Designing a minibinder against a Bacillus NUDIX hydrolase

Target, a NUDIX hydrolase from Bacillus: MKQNISVSVKAAVVKDDSVLLVEYVDHVGLHYNLPGGKVKNGESLREAVLRKVYKETCLKVEVVKMMFVVEYVPDKWNGEFGDQQKVQFQFLCKALPGSHPKIPNPPDENQTGVRWVKIDDIDKVFLLPRIGKKLKIALNEELTRSDALVDKW

Starting binder: MSMEEKFKKVIEVLKELRDSVPEEDKSDVNWLIAALEGGAKKLKLFASYLNSIREENPEVADKVLDALAKSEKLKEFVEELRKIMEERAQ

Every structure and every effect on binding described here is a computer prediction, not a measurement.

Design 1. Binder N30 rests against target K124, A40 against target F126, and R88 meets target N78 and E80. What happens with N30F, A40R and R88K together? Result: The design ranks far worse and yields no reliable pose. The larger side chains at 30 and 40 may crowd the interface, but no one change can be blamed.

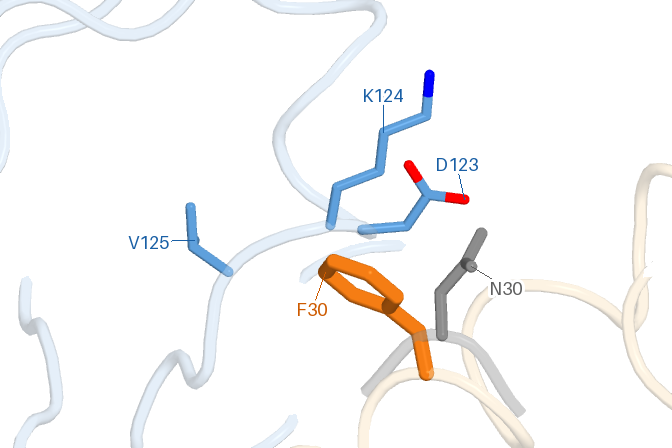
N30F near target D123, K124 and V125, overlaid on the earlier design's pose, with the old side chain gray, the new one orange and the target blue. Here and below, any dashes link polar atoms that lie close in one sampled model; the discussion ignores those that don't recur across predictions.

Design 2. A35, in the binder's second helix, touches target F126. How does A35P fare? Result: It is predicted to be highly damaging. Proline still touches F126, but binder G38 loses its backbone hydrogen bond to target L30, and binder A40 and S48 leave target F126 and F81, respectively. Proline lacks a backbone NH and probably distorts the helix.

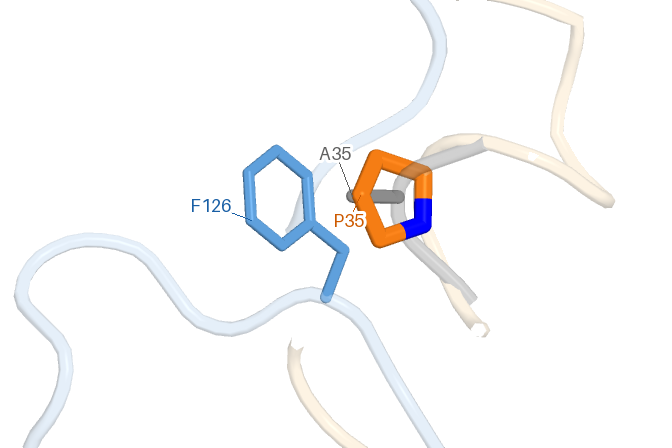
A35P beside target F126.

Design 3. I84, in the binder's fifth helix, makes no lasting target contact. What does I84E do? Result: It is predicted to be beneficial and is carried forward. E84 also stays clear of the target. Binder A40 shifts from target F126 to V28, gaining a backbone hydrogen bond, while binder D28 loses its salt bridge to target K133. These contacts do not clearly explain the gain.

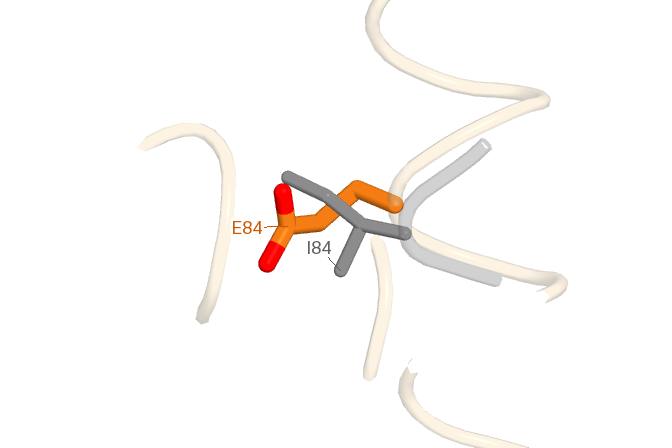
I84E, with no target residue near enough to show.

Design 4. Y49, in the binder's third helix, lies against target F81 and F126. What follows from Y49K? Result: It ranks far below the best design so far, and no dependable pose emerges. A charged lysine is probably a poor partner for two nonpolar rings.

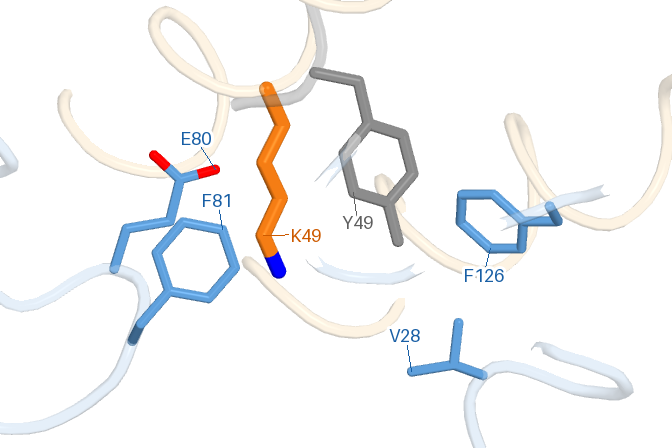
Y49K with target V28, E80, F81 and F126.

Design 5. Binder A40 touches target V28, S52 touches target W77 and hydrogen-bonds to R130, and R88 pairs with target E80. How do A40G, S52L and R88L compare? Result: The design is inferior by the score. G40 only grazes V28, and L88 trades its salt bridge for a backbone hydrogen bond to target N78. L52 adds contact with target F81 but keeps only its backbone bond to R130. Losing the serine hydroxyl may contribute.

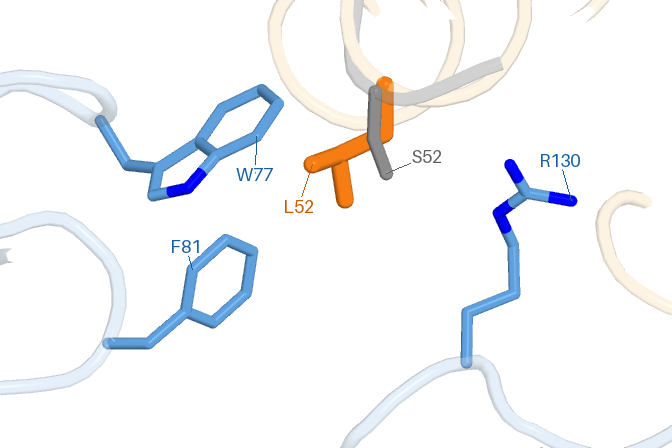
S52L among target W77, F81 and R130.

Design 6. Binder R88 forms a salt bridge with target E80. What is the effect of R88Q alone? Result: It is predicted to be neutral and is not kept. Q88 merely brushes target N78, and binder S48 loses its hydrogen bond to E80. The salt bridge appears dispensable.

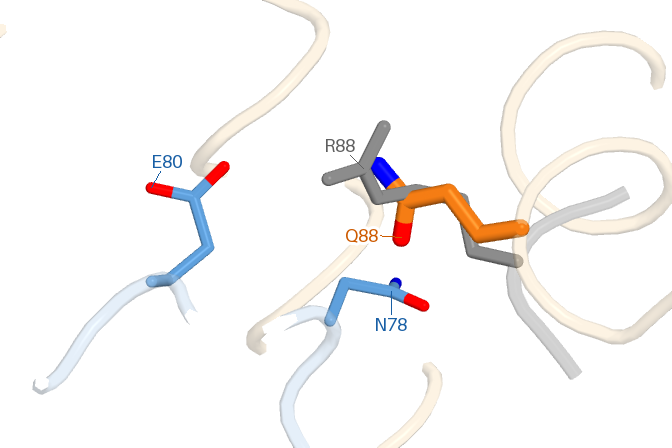
R88Q near target N78 and E80.

Design 7. Binder D28 pairs with target R130, A34 sits against target V125 and F126, and N51 grazes target W77. What do D28M, A34Q and N51D do? Result: Together they are predicted to diminish binding. M28 cannot form the salt bridge, and D51 remains marginal. Q34 extends to target K124, which binder N30 no longer touches. Lost charge pairing or crowding could be responsible.

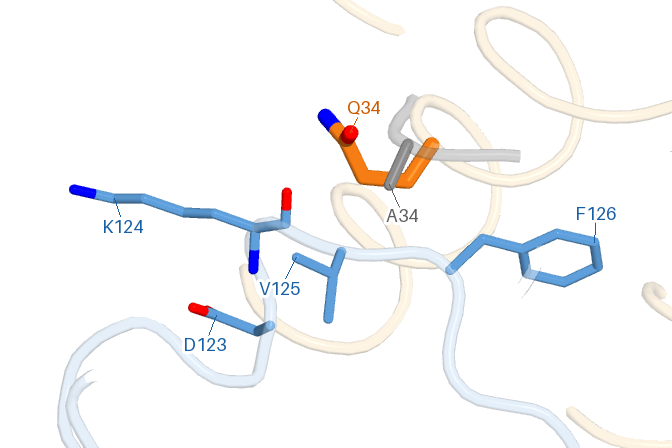
A34Q with target D123, K124, V125 and F126.

Design 8. Binder K41, in a loop, and E84 have no lasting target contacts, while R88 pairs with target E80. Where do K41Y, E84I and R88Q leave the design? Result: They are predicted to be tolerated, ranking about level, and are not kept. Y41 and I84 stay off the target, and Q88 hydrogen-bonds through its backbone to target N78. Restoring I84 has no evident cost in this company, so the advantage of E84 may depend on context.

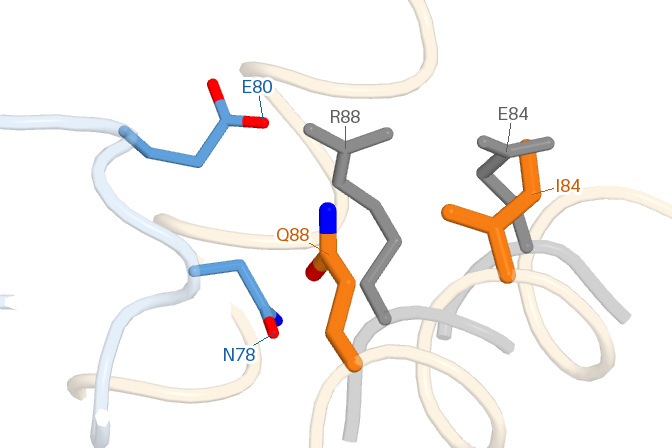
R88Q and E84I, with target N78 and E80.

Design 9. Q90, the binder's last residue, lightly touches target N78. How does Q90K rank? Result: It is predicted to be neutral, so Q90 stays. K90 gains a backbone hydrogen bond to N78, but a bond at a probably mobile chain end may be worth little.

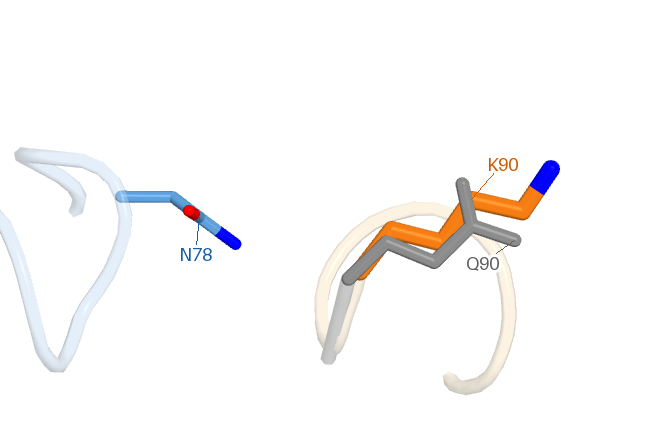
Q90K beside target N78.

Design 10. Binder A35 touches target F126, Y49 touches target F81 and F126, and E56 pairs with target R130. What comes of A35G, Y49L and E56D? Result: The combination is superior by the score and becomes the best design so far. G35 scarcely meets F126, L49 stays against it, and D56 keeps the salt bridge. Binder A40 returns from target V28 to F126, L45 gains F81, and D28 regains target K133. Three smaller side chains may let the helices settle more snugly, though none can be credited individually.

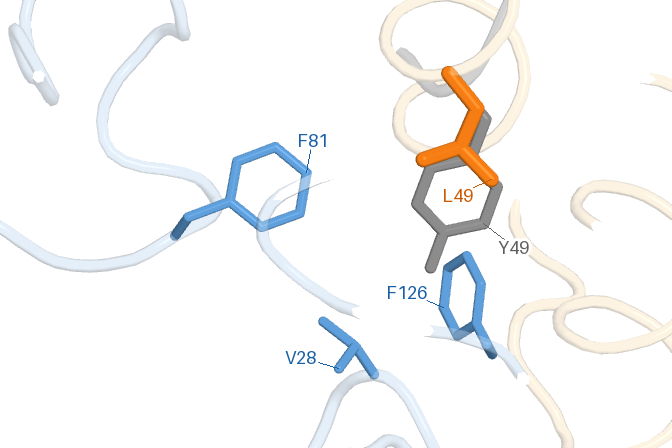
Y49L with target V28, F81 and F126.

Design 11. Binder D28 pairs with target R130 and K133, L45 lies against target V28 and F81, and E55 grazes target W77. How do D28E, L45E and E55V fare? Result: They are predicted to be deleterious. V55 makes fuller contact with W77, but E28 loses R130 and E45 loses F81. Binder N30 and W31 also lose their hydrogen bonds to target D123. A charge at the nonpolar site of position 45 is one plausible cause.

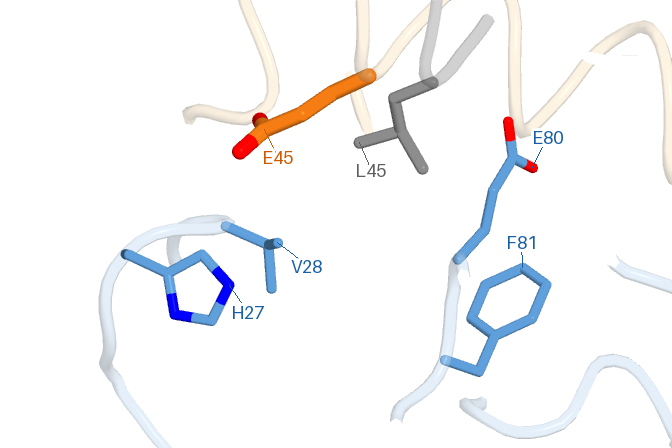
L45E near target H27, V28, E80 and F81.

Design 12. Binder W31 lies against target F126 and R130, and hydrogen-bonds to the backbones of target D123 and L127. What does W31M do? Result: It is predicted to diminish binding sharply. M31 retains the other contacts but loses the bond to L127. Methionine has neither the ring NH nor the broad, flat face of tryptophan, and both probably matter.

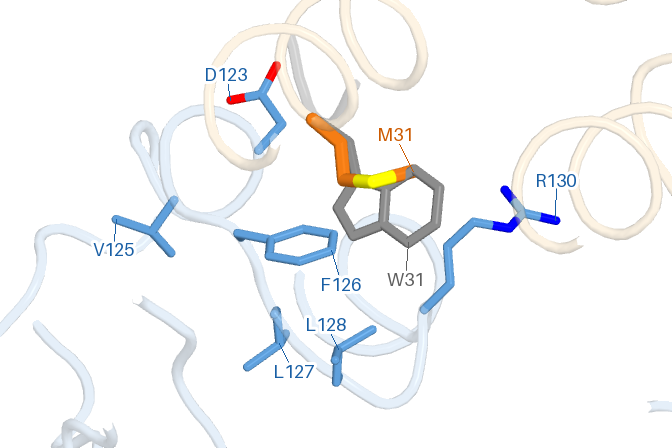
W31M among target D123, V125, F126, L127, L128 and R130.

Design 13. Binder A34 sits against target V125 and F126. What is the effect of A34M alone? Result: It ranks worse. Like Q34 earlier, M34 reaches target K124, and here binder N30 and W31 lose their hydrogen bonds to target D123. The longer side chain likely nudges the helix away from that stretch of the target.

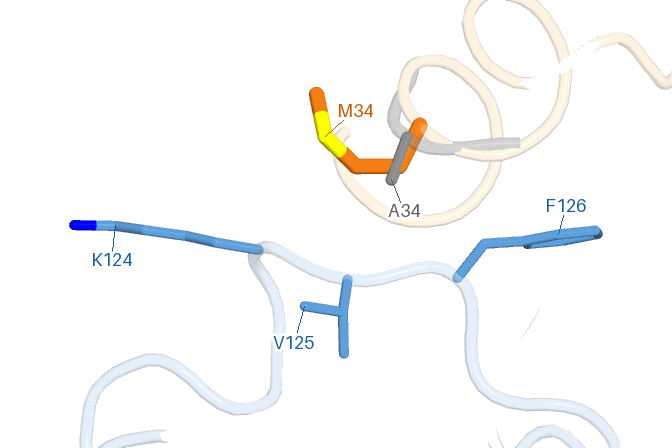
A34M with target K124, V125 and F126.

Design 14. Binder L45 touches target V28 and F81, L49 touches target F126, and I53 touches target R130. What happens with L45F, L49F and I53E? Result: The design is greatly inferior by the score. F45 trades F81 for target H27, F49 gains F81, and E53 forms a salt bridge with R130. However, binder W31 loses its bond to target D123, A40 leaves F126, and S52 loses a bond to R130. Two added rings may overfill the interface, or E53 may disturb the contacts around R130.

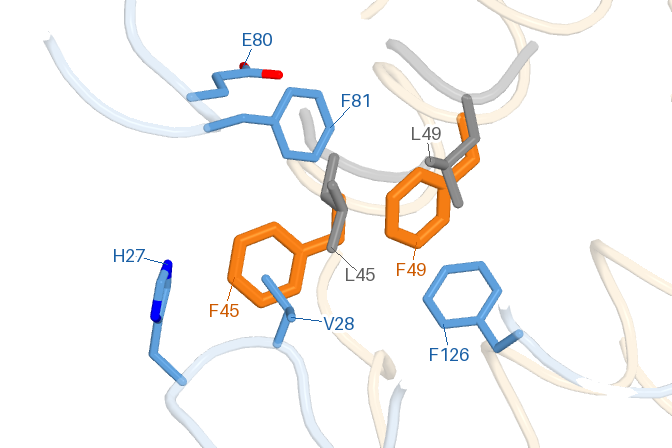
L45F and L49F with target H27, V28, E80, F81 and F126.

Design 15. Binder A34 touches target V125 and F126, S52 meets target W77 and R130, and R88 meets target N78 and E80. How do A34S, S52R and R88Y compare? Result: They are predicted to be damaging. S34 gains hydrogen bonds to the backbone of V125 and F126, and Y88 exchanges E80 for W77. Like L52 earlier, R52 gains target F81 but loses the side-chain bond to R130. It also puts a positive charge near that arginine, which may contribute.

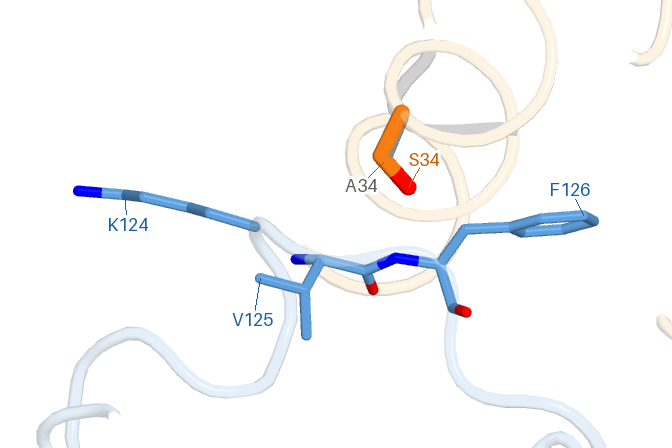
A34S beside target K124, V125 and F126.

Design 10 is the best overall. It carries A35G, Y49L, E56D and I84E, ranks above the starting binder, and has a confidently predicted interface.

Final binder: MSMEEKFKKVIEVLKELRDSVPEEDKSDVNWLIAGLEGGAKKLKLFASLLNSIREDNPEVADKVLDALAKSEKLKEFVEELRKEMEERAQ

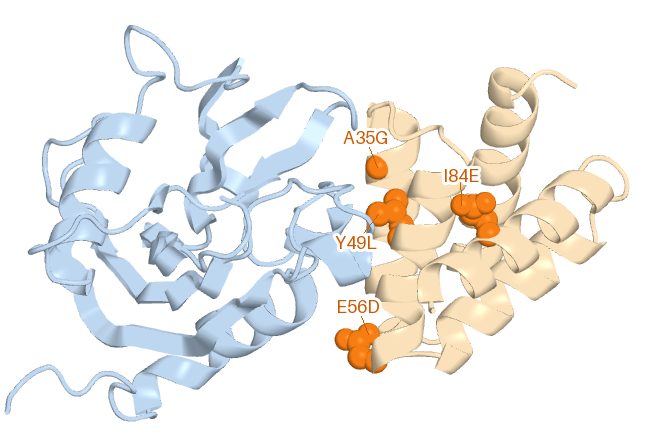
The final complex, with the target pale blue, the binder pale orange and the changed side chains as orange spheres.

The predictions favor a binder whose second and third helices fit closely around target F126 and R130. Single changes give the firmest guidance: keep tryptophan at binder position 31 and alanine at 34, and avoid proline at 35 and lysine at 49.

Changes made in groups suggest more tentative preferences. These are glycine at binder position 35, leucines at 45 and 49 against target V28, F81 and F126, and serine at 52 to hydrogen-bond with target R130. Aspartates at 28 and 56 complement R130, with D28 also reaching target K133, while isoleucine at 53 supplies nonpolar contact. Binder positions 88 and 90 look more permissive, and the modelled benefit of E84 remains unexplained. The predictions generally disfavor extra bulk or charge in the nonpolar center of the interface, even when the new side chain adds contacts.